# Fitting an antibody to an EfeO-type cupredoxin-like domain

This site asks a binder to handle two kinds of chemistry at once. One loop carries histidines and a leucine, followed by a glutamate and a lysine with opposite charges side by side, while nearby strands offer mostly small, nonpolar side chains. The target is an EfeO-type cupredoxin-like domain-containing protein from Myxococcia, and the binder is an antibody Fv.

Target: MRTTNGSRTRARSALALVALIAAAVGCHGPMHGGHHGFTSDTGTIQVVTTEIGGKNVFIPSTIVVTSGHPVKLSIFNTTDVPHGFAIPALNVAEVLPAKAEHEIELPALEGHQVLQIKCHLHEKHRTATLVVLPAREGH

Starting design: VH: EVQLVESGGGLIQPGGSLRLSCAASGLTDNDDDMHWVRQAPGKGLEWVSVLKFNGNIYYADSVKGRFTISRNNSKNTLYLQMNSLRAEDTAIYYCARYKDAEDVSWGQGTLVTVSS VL: DIQMTQSPSSVSASVGDRVTITCRASQGINSFVAWYQQKPGKAPQLLIYAAAYLASGVPPRFSGSGSGTDFTLTITSLQPEDFASYYCQQSNFDYPWTFGGGTKVEIK

Every structure and outcome here is computed by a model, with no assay behind it. Numbering runs sequentially along each chain. Binder residues and mutations are marked heavy or light, and all other residues are the target's. Each step is compared with the current lead, initially the starting design.

## The charged loop and its flanks

What does heavy D32K with light F32P do to predicted affinity? It reduces it sharply. Heavy Asp32 forms a salt bridge with Lys124, whereas lysine brings a like charge and hardly reaches it. Light Pro32 trades the phenylalanine's Ala93 contact for Leu121, the pose shifts, and heavy Asp29 loses its bridge too. Repulsion is plausible, but either mutation could be responsible.

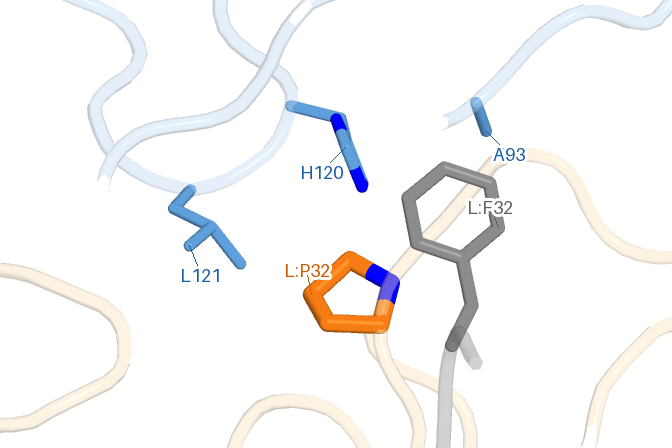
Light F32P near Ala93, His120 and Leu121, with the old side chain gray, the new one orange and the target's residues blue. Dashes in these pictures mark polar contacts in a single prediction; the text follows the consensus of the predictions, so the two can differ.

Would heavy D33S help or hurt the modelled interaction? Neither, really. In CDR-H1, heavy Asp33 sits against the like-charged Glu123, and serine offers a hydrogen bond instead. The chemistry looks better suited, but the lead stays unchanged.

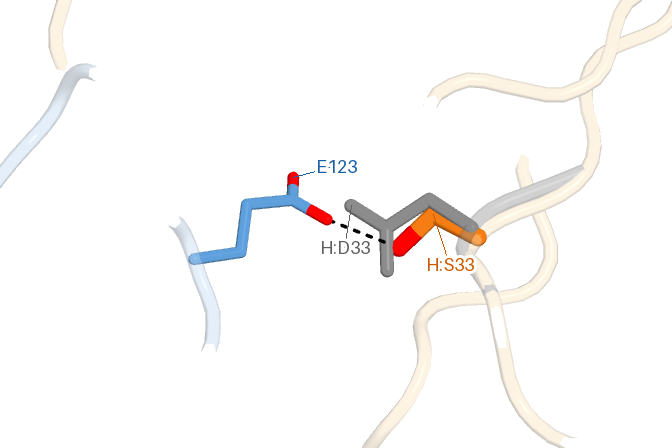
Heavy D33S beside Glu123, with the old binder laid onto the new pose.

Does heavy A101S with light Y53N push predicted affinity up or down? Far down. Heavy Ser101 keeps the alanine's backbone hydrogen bond to Leu121 and adds another. Light Asn53 still touches Pro82 but loses the tyrosine's contact with Val95. That lost nonpolar packing may matter, though the mutations are not separated.

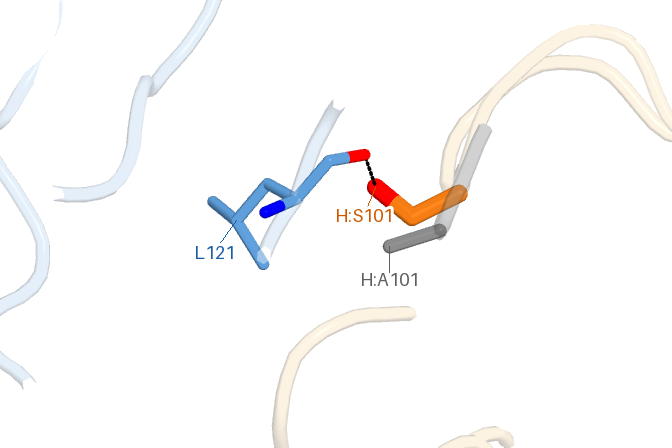
Heavy A101S beside Leu121.

Would you expect heavy D32S/Y98H to destabilise the complex? Yes, considerably, in the prediction. Heavy Asp32's bridge to Lys124 and heavy Tyr98's packing against Glu123 both vanish, and neither replacement finds a steady partner. Heavy Asp29 also lets go of Lys124, so the grip loosens on both charged residues.

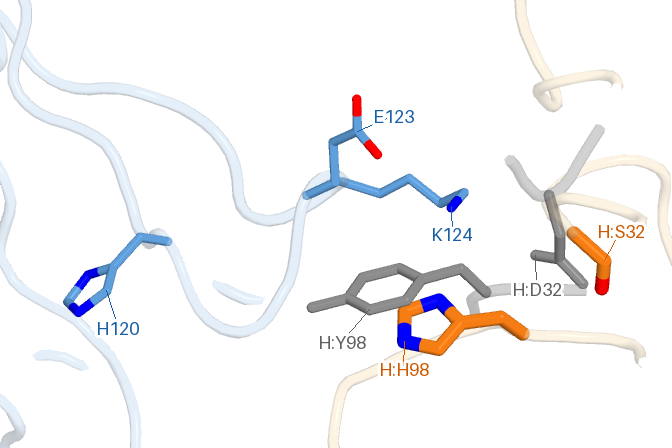
Heavy D32S/Y98H near His120, Glu123 and Lys124.

Is heavy D100H likely to hurt the interaction? Yes, it is predicted to. Aspartate and histidine both rest against His122 from CDR-H3, so the contacts do not explain the loss.

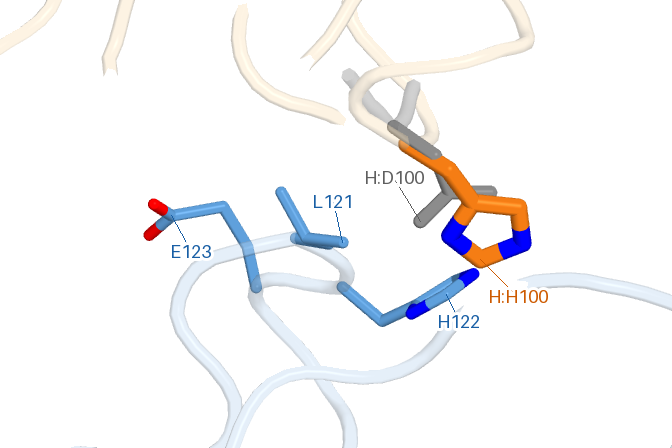
Heavy D100H near Leu121, His122 and Glu123.

## Around the histidines and Leu121

What happens to predicted affinity with heavy E102K and light F32Y? It falls steeply. In the lead, heavy Glu102 hydrogen-bonds to His122, and light Phe32 lies against Ala93 and His120. One mutation reverses a charge and the other adds a hydroxyl, but the model cannot place this variant reliably, so its contacts are unknown.

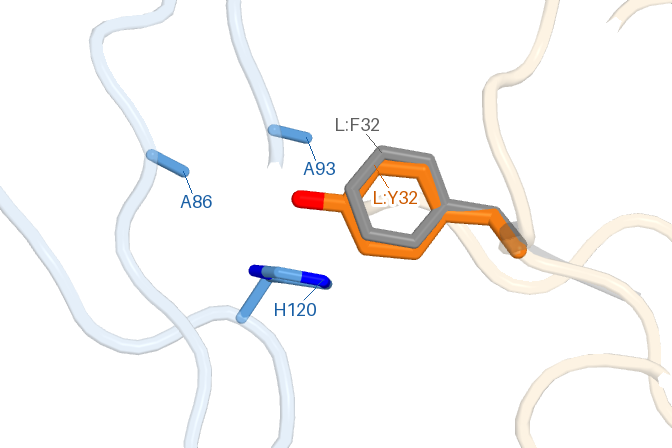
Light F32Y near Ala86, Ala93 and His120, with the variant laid onto the earlier design's pose.

Does light F32S help or hurt? It helps in the model, and becomes the current lead. Serine gives up the ring's packing on Ala93 and only grazes His120. The binder settles differently, bringing light Phe93 against Asn91. A small polar residue at this CDR-L1 position may leave room for a better overall fit.

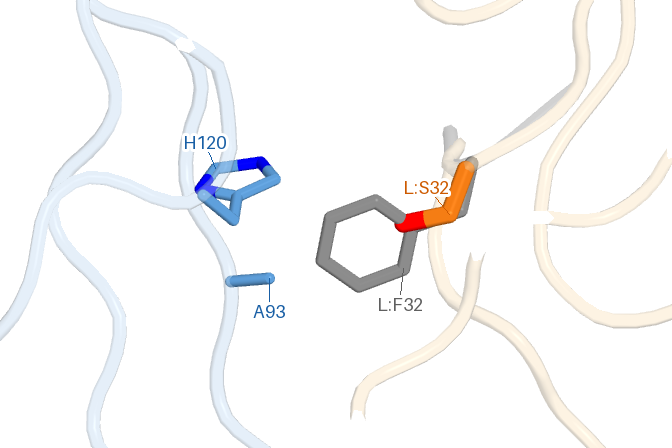
Light F32S near Ala93 and His120.

Would heavy A101L move computed affinity up or down? Down. Leucine keeps both the backbone hydrogen bond and the packing with Leu121, but the pose moves and heavy Tyr98 leaves Glu123. The extra bulk probably fits poorly where the backbones come so close.

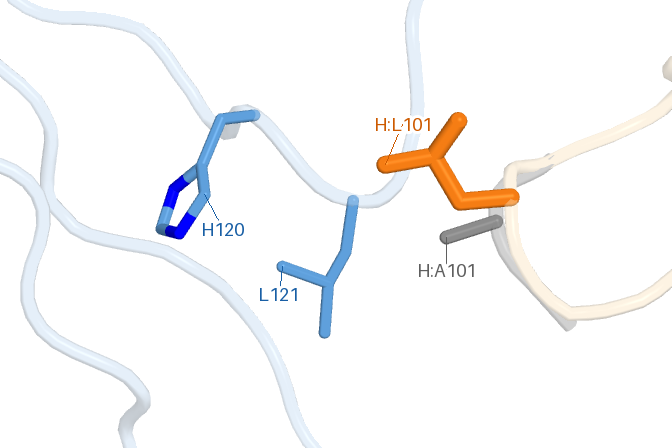
Heavy A101L near His120 and Leu121, with the old binder laid onto the new pose.

Should heavy D33S/E102D destabilise the complex? No, it is predicted to stabilise it, and both mutations join the current lead. Heavy Ser33 again replaces a like-charge encounter with a hydrogen bond to Glu123. The shorter heavy Asp102 gives up the bond to His122, while in the shifted pose heavy Asp100 gains one to the backbone of Glu123. Heavy D33S alone was neutral in an earlier lead and heavy E102D is untested alone, so the credit belongs to the pair.

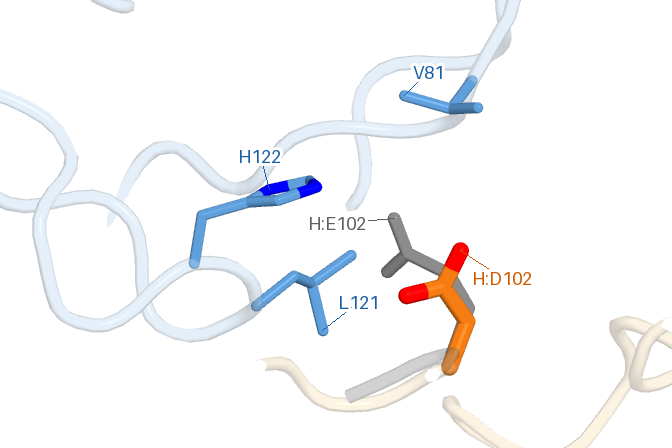
Heavy E102D near Val81, Leu121 and His122.

Is heavy S33H/Y98H likely to harm the interaction? Yes, the predicted harm is large. Heavy His33 preserves the hydrogen bond to Glu123, but heavy His98 loses the tyrosine's packing there. As the pose changes, the salt bridges from heavy Asp32 to Lys124 and heavy Lys52 to Glu123 break, and heavy Phe53 leaves Lys124. Heavy Y98H has now appeared in two steep declines, which casts suspicion on it without isolating it.

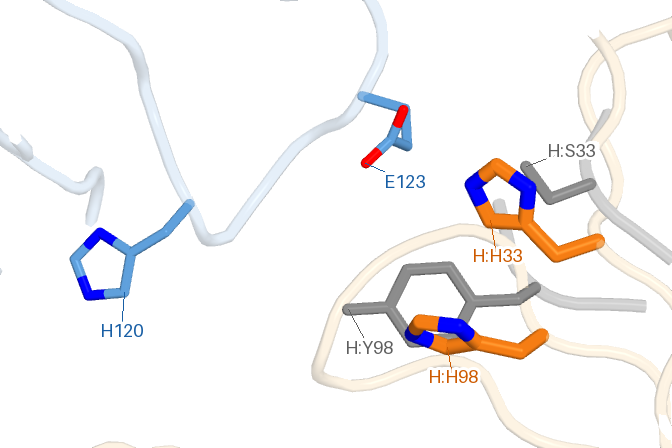
Heavy S33H/Y98H near His120 and Glu123.

## The strand face and the rim

What does light N30H/F93L do to predicted affinity? It raises it, and the pair enters the current lead. Light Asn30 hydrogen-bonds to the backbone of Ala93, whereas histidine bonds to the backbone of Asn91 and packs against both residues. In CDR-L3, light Leu93 drops the phenylalanine's Ala86 contact but keeps Pro88, Asn91 and Ala93. The pose adjusts, and together the two may fit the strand more closely.

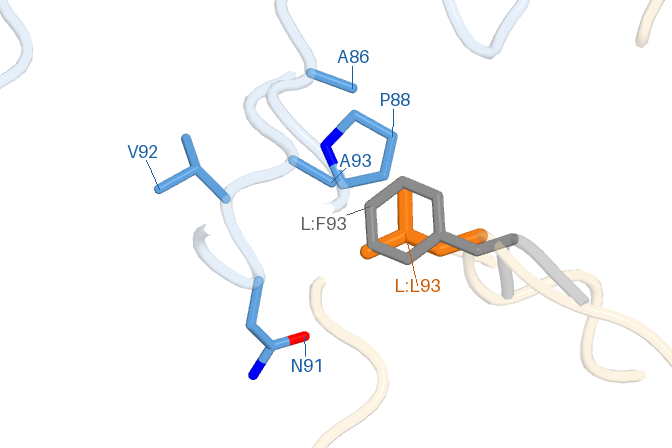
Light F93L near Ala86, Pro88, Asn91, Val92 and Ala93.

Would light L54Y help or hurt? Neither, according to the model. This CDR-L2 position makes no lasting target contact as leucine or tyrosine. The pose shifts, but the lead stays as it is.

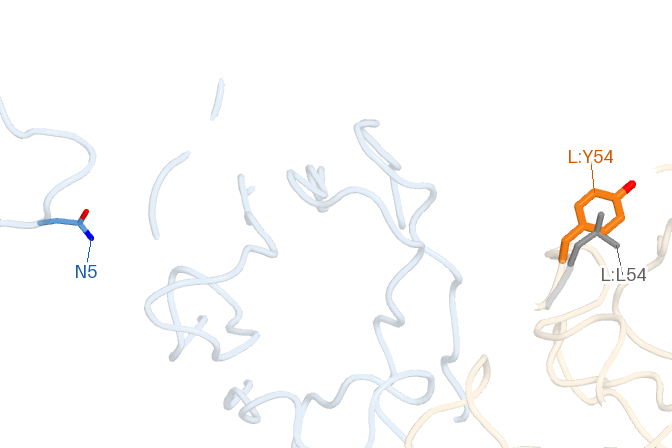
Light L54Y with the target's Asn5.

Does heavy D29Q/D32L send predicted affinity up or down? In neither direction, it seems, so it is not kept. Two salt bridges to Lys124 disappear: heavy Gln29 has no steady partner, and heavy Leu32 packs against the lysine instead. Heavy Asp31 remains, and one bridge plus nonpolar packing may be enough. The earlier declines involving heavy Asp32 therefore cannot simply be blamed on its missing bridge.

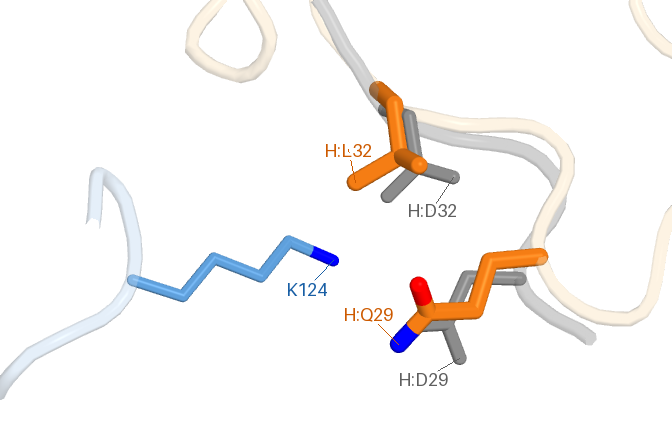
Heavy D29Q/D32L beside Lys124.

Would you expect heavy D29Q with light Y53R to destabilise the complex? Yes, the predicted loss is large. Heavy Gln29 turns the Lys124 salt bridge into a hydrogen bond, and light Arg53 keeps Pro82 but loses Val95. Light Tyr49 leaves Pro82, light Ala50 leaves Leu121, and heavy Lys52 loses its bridge to Glu123. Since heavy D29Q was tolerated in the previous pairing, the likelier cause is putting a charged arginine on a nonpolar patch.

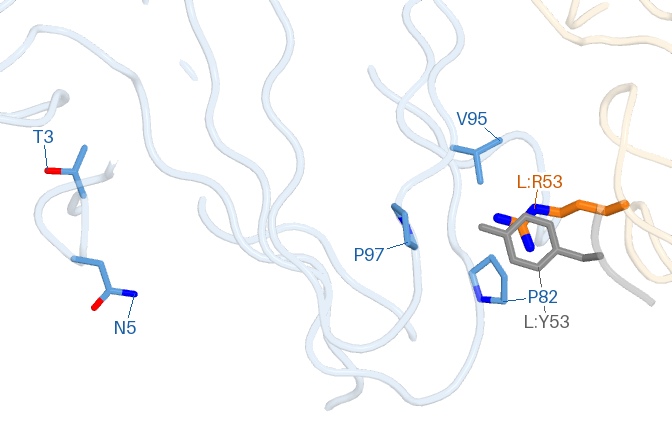
Light Y53R near Pro82, Val95 and Pro97.

Is light H30W/L54N likely to hurt the interaction? Yes, severely, by prediction. Light Trp30 adds packing on Val92 but loses the histidine's hydrogen bond to the Asn91 backbone, and light Leu93 also leaves Asn91. Heavy Asp100 switches its hydrogen bond from the Glu123 backbone to His122. Tryptophan may be too bulky here, although light Asn54, which like the leucine makes no steady contact, could act indirectly.

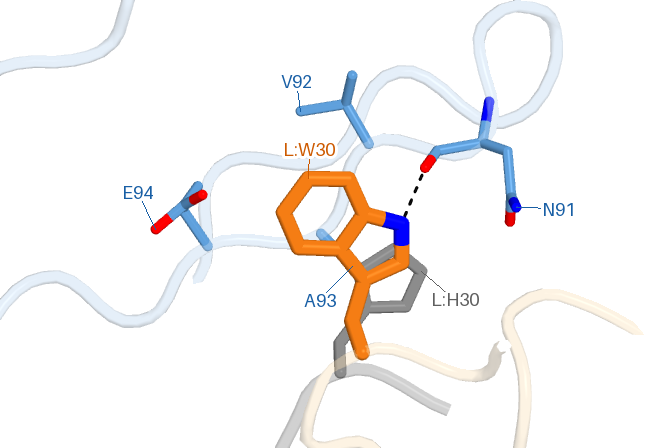
Light H30W near Asn91, Val92, Ala93 and Glu94.

What does heavy D103A do to predicted affinity? It leaves it about the same. Neither side chain at this CDR-H3 position holds on to the target, and the mutation is not carried forward.

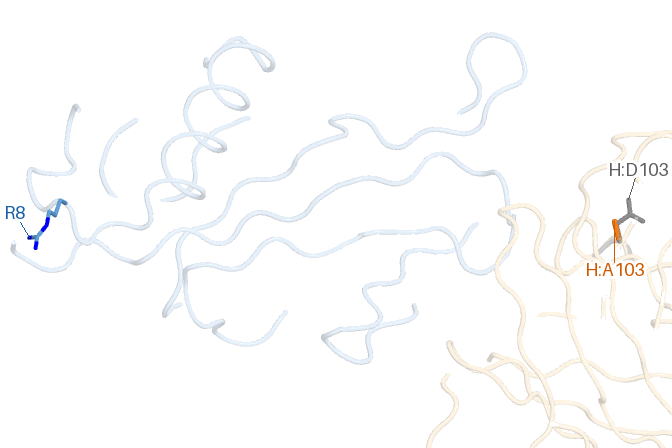
Heavy D103A with the target's Arg8.

## The interface as a whole

The best design carries heavy D33S/E102D and light N30H/F32S/F93L. It has a confidently modelled interface and is predicted to bind far better than the start.

Final design: VH: EVQLVESGGGLIQPGGSLRLSCAASGLTDNDDSMHWVRQAPGKGLEWVSVLKFNGNIYYADSVKGRFTISRNNSKNTLYLQMNSLRAEDTAIYYCARYKDADDVSWGQGTLVTVSS VL: DIQMTQSPSSVSASVGDRVTITCRASQGIHSSVAWYQQKPGKAPQLLIYAAAYLASGVPPRFSGSGSGTDFTLTITSLQPEDFASYYCQQSNLDYPWTFGGGTKVEIK

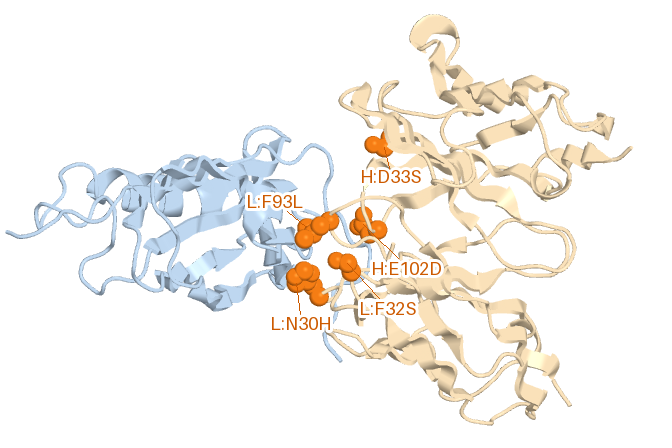
The final complex, with the target pale blue, the binder pale orange and side chains that differ from the start as orange spheres.

So what does this target want? On the charged loop, the predictions favor surrounding Glu123 with heavy Lys52 for a salt bridge, heavy Ser33 for a hydrogen bond, and heavy Tyr98 and Phe53 for packing. Lys124 meets heavy Asp29, Asp31 and Asp32, though not all three bridges appear necessary. Heavy Asp100 is preferred to histidine beside His122, and the small heavy Ala101 suits the backbone pairing with Leu121.

Across the rest of the site, they favor light Tyr53 spanning Pro82 and Val95, a small serine at light position 32, and light His30 with Leu93 around Asn91 and Ala93. They argue against bulk at heavy position 101. With less certainty, because these mutations come only in pairs, they also argue against replacing heavy Tyr98 or light Tyr53, lysine at heavy positions 32 and 102, and tryptophan at light position 30.